# Reading the interface between a minibinder and a uracil-DNA glycosylase

The target is the G/U mismatch-specific uracil-DNA glycosylase of Undibacterium pigrum: MGPDSTCNPETWPNIHPMKAPPSTMISSPALLQGFPPVVNAETHTLILGSFPGVASLDAAQYYAYKQNQFWRLVSASLGTDLVVLDYEQRLRGLLAHGIGLWDVFHSCVRTGSLDSAIREGKLNDFSMLQACHPKLRKLCFNGQTAGKMAAYFQEQGYLTAILPSSSPAYAMRSFEEKLQVWQSELQPQ

The starting design is a helical minibinder of 65 residues: QKMTIDEKFEEQYRLVAKLREGKLTPEERERFKYLVRALYIEQGEEEEIEARLEEFEAAVEAAEQ

Folding the sequences together gives this model.
């Protein structure tokens, strides 16, 4: 559910997961597509990652990899246990707290090589945020890749924060060290 | 057979604990760098690798102090 005002999802671009091409030219990279935003009229804070990981794409769910700390960090930050809920209820719980989800990349190319960087992707169209979500005031970036967009949004008048990545690959900070920052940025002033 | 992604995370956790105790060997430093690259690539976060390695090297130097 949600208001269907000037942000009309039924005319949403045809975002379609790209099938792997059948090719003997092995290095043909697949174009991957991310998820639509999870936002509503009451959203005041948007958490932006870079692009969904493999487990999330497979499940069609934000932060589906069991070891990703996102749901634990948000739960502790809000004082509400979202981890025990199913995915749809997790999203409703976030939205009830005025928090939305999205990523900065609409699509990207992934080669699957350890030596390759997944770098170039098409950005999402963020122009709808000001027109369709006037209560949105703060963008929190989950990790440094997404955080590269912070200056862009600051120039548009948003408050921004870069959060230590919820990825388990970012192990230099403990859960509690990450929570210090997540809680500080996600709680109202 | 190849290590699972979960086994790589477990090893990374153990190496961070050794780093905080100041007991990371040169071989373990190189192993950690490998794990950082492999895990971030598997997660699709390659742009974070260099920053993570810089933070790691600074932490190694601080621990050897």
């Amino acid at each position: 559910m949600g208001p269907d005002s000037t942000c009309n999802p039924e005319t949403w671009p045809n975002i379609h997961p790209m099938k792997a091409p059948p090719s003997t030219m092995i290095s043909s990279p697949a174009l991957l597509q991310g998820f639509p935003p999870v936002v509503n009229a009451e959203t005041h804070t948007l958490i932006l990652g870079s692009f969904p990981g493999v487990a999330s794409l497979d499940a069609a769910q934000y932060y589906a990899y069991k070891q990703n700390q996102f749901w634990r960090l948000v739960s502790a930050s809000l004082g509400t246990d979202l981890v025990v809920l199913d995915y749809e209820q997790r999203l409703r719980g976030l939205l009830a707290h005025g928090i939305g989800l999205w990523d900065v990349f609409h699509s990207c190319v992934r080669t699957g090589s350890l030596d390759s960087a997944i770098r170039e992707g098409k950005l999402n169209d963020f122009s709808m945020l000001q027109a369709c979500h006037p209560k949105l005031r703060k963008l929190c970036f989950n990790g440094q890749t997404a955080g590269k967009m912070a200056a862009y949004f600051q120039e548009q008048g948003y408050l921004t924060a870069i959060l230590p990545s919820s990825s388990p690959a970012y192990a230099m900070r403990s859960f509690e060290e990450k929570l210090q920052v997540w809680q500080s940025e996600l709680q109202p002033q | 057979q190849k290590m699972t992604i979960d086994e790589k995370f477990e090893e990374q956790y153990r190496l961070v604990a050794k780093l905080r105790e100041g007991k990371l060997t040169p071989e373990e430093r190189e192993r950690f760098k490998y794990l950082v690259r492999a895990l971030y690539i598997e997660q699709g976060e390659e742009e974070e690798i260099e920053a993570r390695l810089e933070e790691f090297e600074a932490a190694v130097e601080a621990a050897e102090q």

The site consists mostly of target loops, around Ser50–Gly53, Tyr65–Asn68, Arg110–Ala117 and Ser167–Ser174, with helical residues such as Val54, Thr145 and Glu177 alongside. Every structure and every effect on binding described here comes from computation, with no experiment behind it. Each mutant is made from and compared with the parent sequence, meaning the best design up to that point.

## Around the target's Ser167–Ser174 loop

R20V, in binder helix 1, is predicted to be strongly deleterious. The binder's Arg20 hydrogen-bonds to the backbone of target Met172 and forms a salt bridge with Glu177. Valine is short and nonpolar and can do neither, which probably explains the loss, although the mutant cannot be placed on the target with confidence.

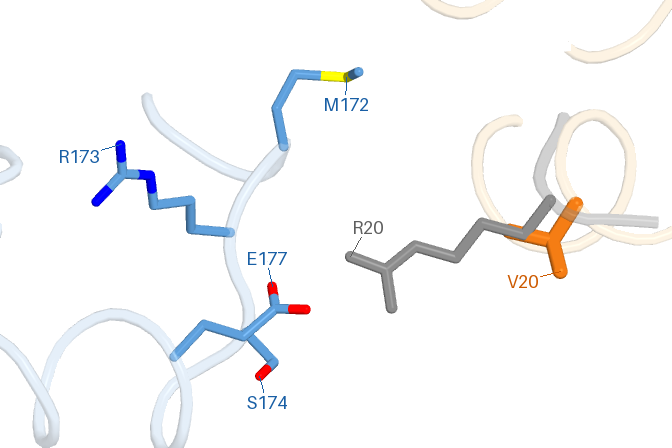
R20V laid onto the parent's pose near Met172 and Glu177, with the old side chain gray, the new one orange and target residues blue. Here and below, any dashes link polar atoms that lie close in one sampled model; a bond that most other predictions lack is treated as absent in the text.

Q43W, in helix 2, is predicted to diminish binding. The binder's Gln43 only grazes target Gly53, Tyr65, Ser167 and Ala169. A rigid indole ring may be too large for the space between them, but the mutant has no reliable pose to confirm this.

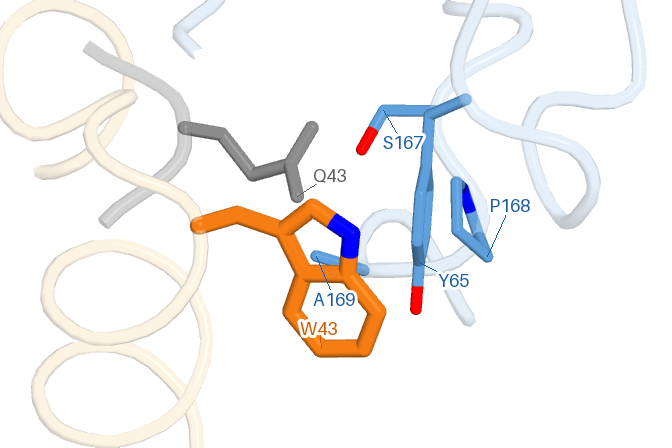
Q43W with target Tyr65, Ser167, Pro168 and Ala169.

The helix 3 replacement R52H is predicted to boost binding greatly. Arg52 lies against target Tyr170 and Met172, whereas histidine touches only Tyr170. Elsewhere, binder Gln12 gains hydrogen bonds to the backbone of Ala169 and Ala171, and binder Phe32 meets Met172. In exchange, binder Leu19 leaves Met172, and binder Tyr40 loses its bond to the Tyr170 backbone. The compact ring may let this loop settle differently against the helices. This mutant becomes the parent sequence.

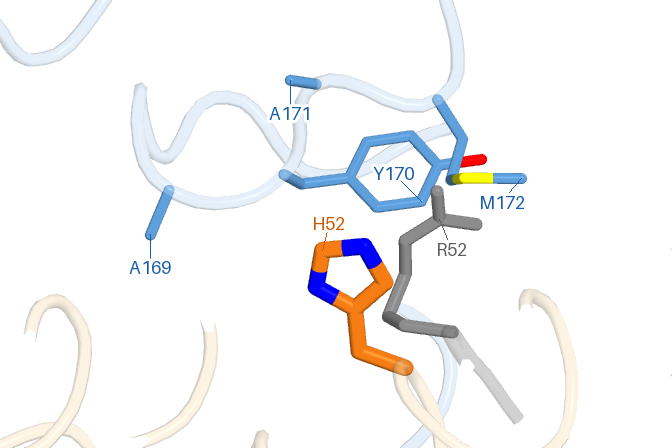
R52H with target Ala169, Tyr170, Ala171 and Met172.

Further along helix 3, F56W is predicted to be neutral. Either aromatic ring rests on target Met172, so the larger one appears to add little. The mutant also sheds the bond from binder Gln12 to Ala171, and the packing of binder Val16 on Ala171 and Glu47 on Thr145. It is not carried forward.

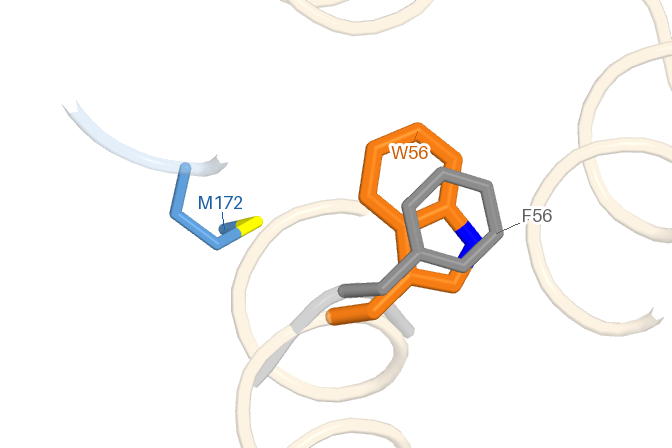
F56W with target Met172.

## Leu114, Pro168 and the neighboring polar residues

R37M, in helix 2, is predicted to leave binding essentially unchanged. Arg37 has no lasting contact with the target, while methionine reaches target Leu114. The pairing of nonpolar side chains is chemically reasonable, yet a new contact need not bring a benefit, and the parent keeps its arginine.

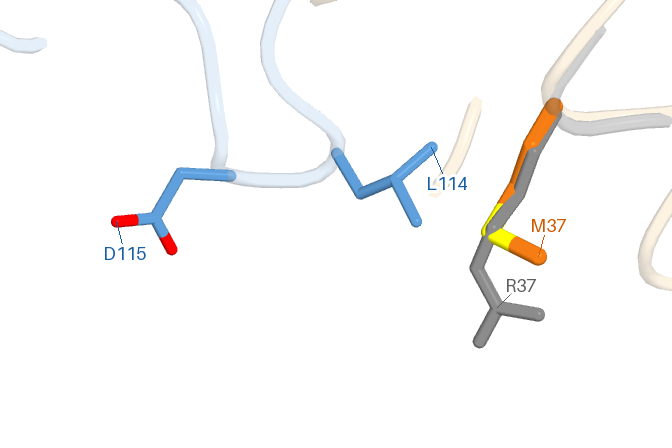
R37M with target Leu114 and Asp115.

In helix 1, F9I is predicted to be neutral. The binder's Phe9 spreads across target Tyr65, Gln67, Pro168 and Ala169, and isoleucine retains only Pro168. Binder Leu39 now touches Ala169, perhaps compensating, while Ala171 loses its bond from binder Gln12 and its contact with Val16. The aromatic ring seems dispensable, though it stays in the parent.

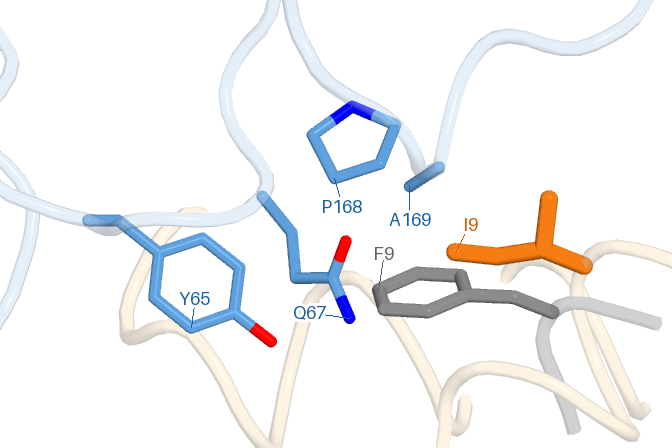
F9I with target Tyr65, Gln67, Pro168 and Ala169.

E45H, in the loop between helices 2 and 3, is predicted neither to stabilize nor to destabilize the complex. The binder's Glu45 hydrogen-bonds to target Ser167. Histidine instead bonds to the backbone of Phe51 and Gly53 and leans on Pro52 and Gly53, while binder Gln12 lets go of the Ala171 backbone. This looks like an even trade, and Glu45 remains.

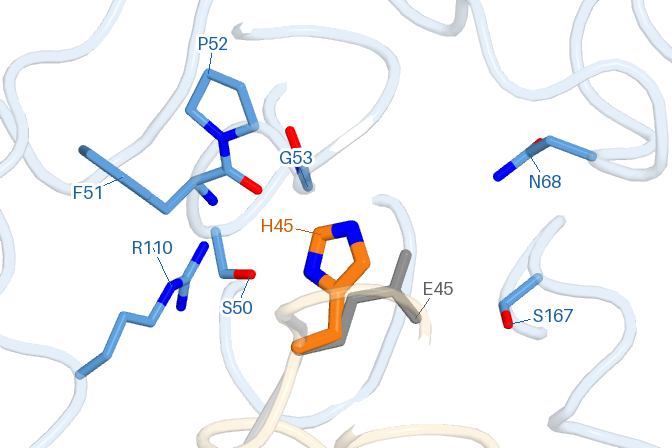
E45H with target Phe51, Pro52, Gly53 and Ser167.

A neutral effect is predicted for Y40H, in helix 2. Tyrosine and histidine both sit against target Ala169, suggesting that a smaller ring covers this small side chain adequately. The bond from binder Gln12 to Ala171 disappears again, and the replacement is set aside.

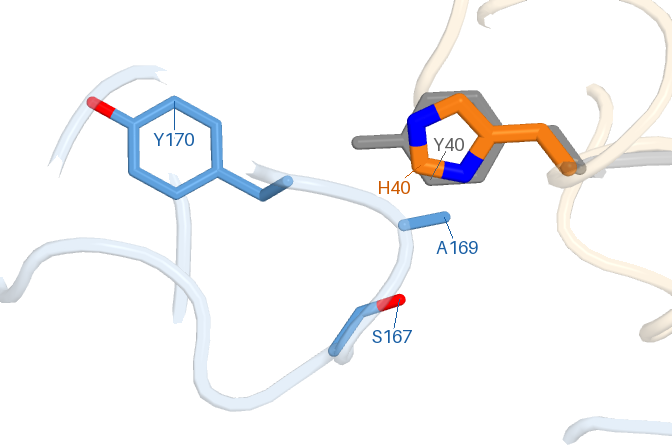
Y40H with target Ser167, Ala169 and Tyr170.

E48Q, in helix 3, is predicted to have no appreciable effect on binding. The binder's Glu48 hydrogen-bonds to target Ser50 and Thr145, and the similarly sized, uncharged glutamine turns to Ser165. The negative charge therefore seems unnecessary, and the parent is unchanged. Binder Gln12 once more loses its bond to Ala171, whose absence from so many neutral mutants suggests that it matters little.

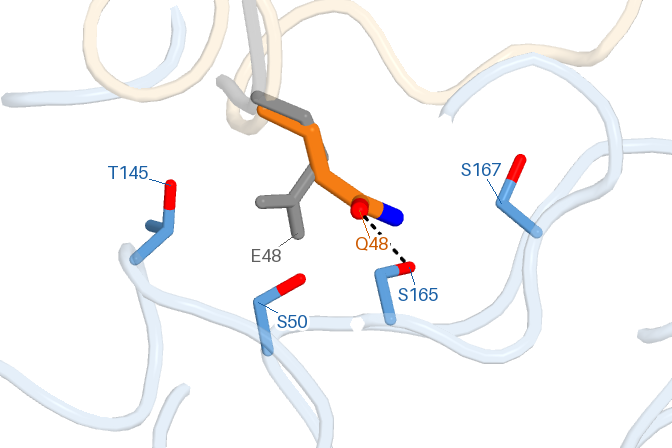
E48Q with target Ser50, Thr145 and Ser165.

## From Tyr65 and Arg110 to Ser50

Back in helix 2, Q43L is predicted to stabilize the complex. In the current parent, Gln43 packs against target Tyr65 and makes a backbone-to-backbone hydrogen bond with Val54. Leucine keeps both, so the contacts alone do not explain the gain. A nonpolar side chain may suit the tyrosine ring better than an amide does, provided it is less bulky than the tryptophan tried earlier. Leu43 joins His52 in the parent sequence.

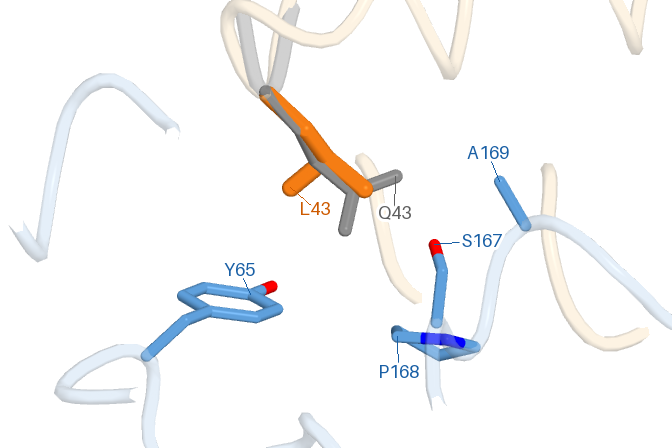
Q43L with target Tyr65, Ser167, Pro168 and Ala169.

E46A, at the start of helix 3, is predicted to be neutral. The binder's Glu46 lies along target Arg110, forms a salt bridge with it and hydrogen-bonds to the Gly112 backbone. Alanine gives all this up for a contact with Ala117. The cost of stripping water from the charged groups may offset what the salt bridge provides. The parent retains Glu46.

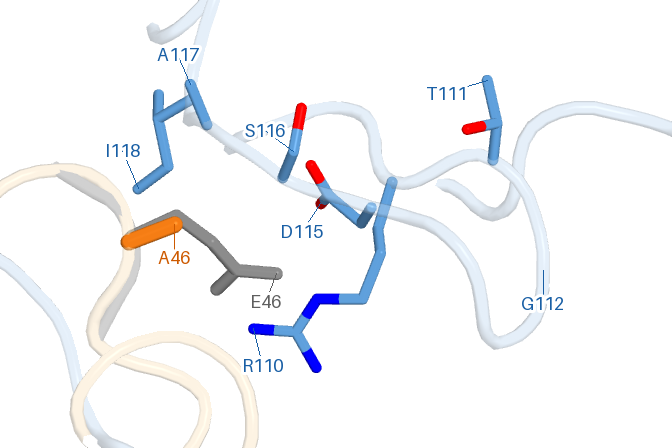
E46A with target Arg110, Gly112 and Ala117.

F9P, in helix 1, is predicted to destabilize the complex. Like isoleucine before it, proline keeps only target Pro168 among the partners of Phe9, while binder Leu39 gains Ala169 and Val16 loses Ala171. This time binder Ile5 also meets Tyr65, and binder Asp6 loses its hydrogen bond to Gln67. Since isoleucine is tolerated, the missing ring is unlikely to be the whole cause. Proline lacks the backbone NH that a helix uses for hydrogen bonding, so it may distort helix 1 and displace Asp6.

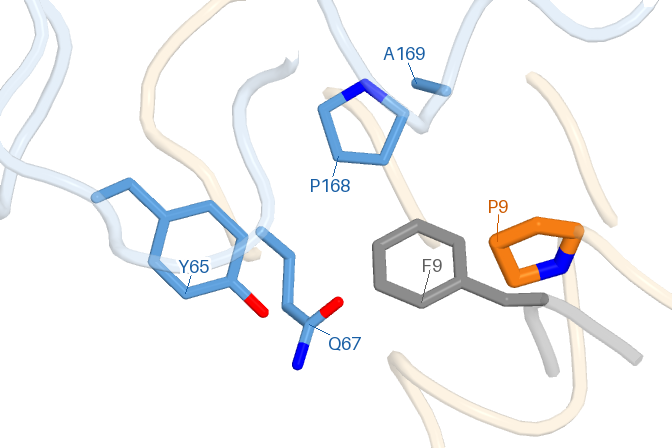
F9P with target Tyr65, Gln67, Pro168 and Ala169.

For A38I, in helix 2, the prediction is no real change in binding. Ala38 just brushes target Leu114, and the larger isoleucine packs against it. As with R37M, extra nonpolar contact with this leucine brings no evident reward, and the replacement is not kept.

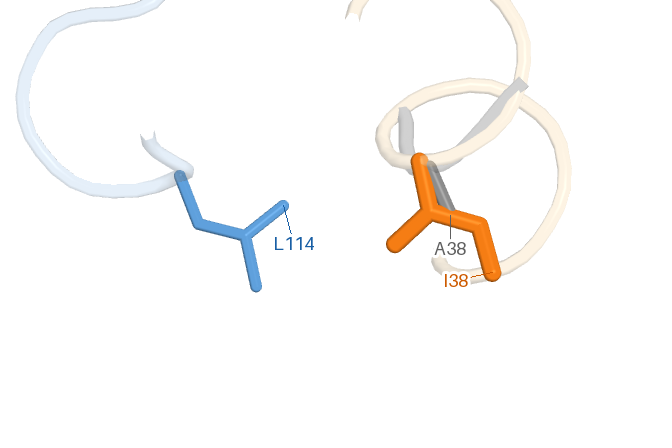
A38I with target Leu114.

The loop replacement E45Q is predicted to be neutral. Glutamine preserves the hydrogen bond that Glu45 makes to target Ser167, as an amide readily can. Together with E45H, this suggests that the position accepts various polar groups, charged or not. The parent stays the same.

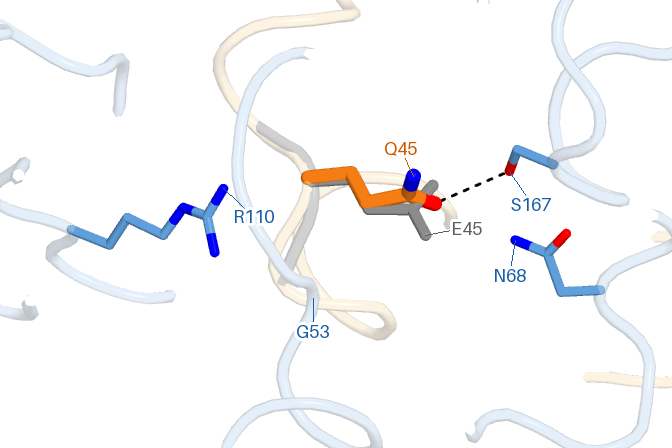
E45Q with target Gly53, Asn68, Arg110 and Ser167.

E48W, in helix 3, is predicted to diminish binding severely. The binder's Glu48 bonds to target Ser50 and Thr145, and no trustworthy pose emerges with tryptophan in its place. Glutamine gives up those same partners without penalty while finding another, so the likelier problem is a bulky, largely nonpolar ring among the target's hydroxyl groups.

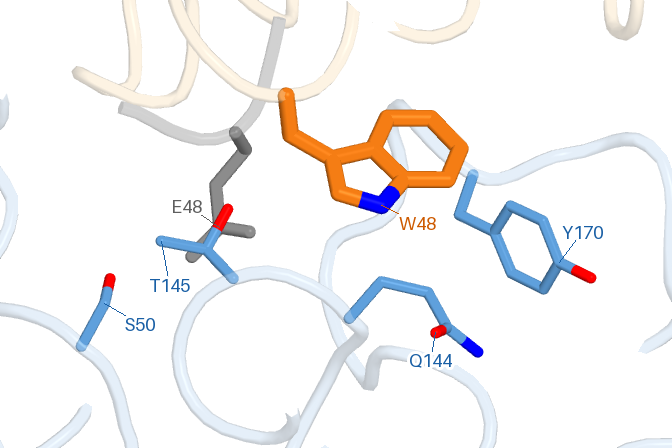
E48W with target Ser50, Gln144, Thr145 and Tyr170.

## The whole interface

The best design carries Q43L+R52H. It is predicted to bind far better than the starting design, and its interface is modelled with confidence.

Its sequence is: QKMTIDEKFEEQYRLVAKLREGKLTPEERERFKYLVRALYIELGEEEEIEAHLEEFEAAVEAAEQ

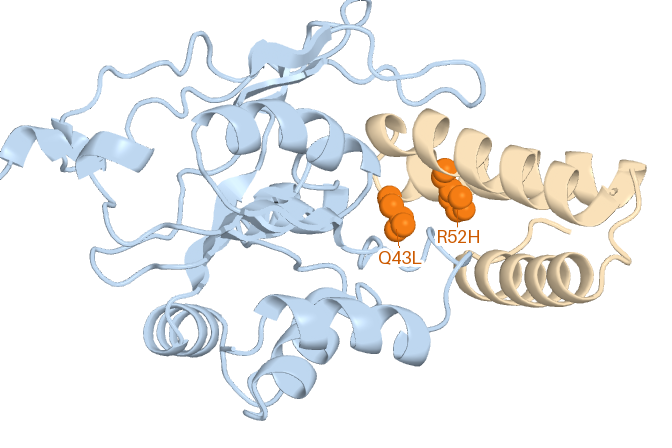
The final complex, with the target pale blue, the binder pale orange and the side chains that differ from the start shown as orange spheres.

The predictions favor a binder that wraps the target's Pro168–Met172 stretch. Binder Phe9, Tyr13, Val16, Phe32, Tyr40, Glu55 and Phe56 pack along it, and Gln12 bonds to its backbone. Position 20 appears to need a long, positive side chain that reaches the Met172 backbone and Glu177. Beside target Tyr170, histidine is strongly preferred to arginine at binder position 52. Against target Tyr65, position 43 does best with the medium-sized, nonpolar leucine.

The binder's loop and the start of helix 3 meet a more polar surface, including target Ser50, Thr145 and Ser167. Here the models favor hydrogen-bonding side chains at positions 45 and 48, with charge optional. They also tolerate isoleucine at 9, histidine at 40, alanine at 46 and tryptophan at 56. Binder Ile41 already touches target Leu114, and further packing from 37 or 38 offers no predicted gain. The replacements the predictions warn against are valine at 20, proline at 9 in helix 1, and tryptophan at 43 or 48.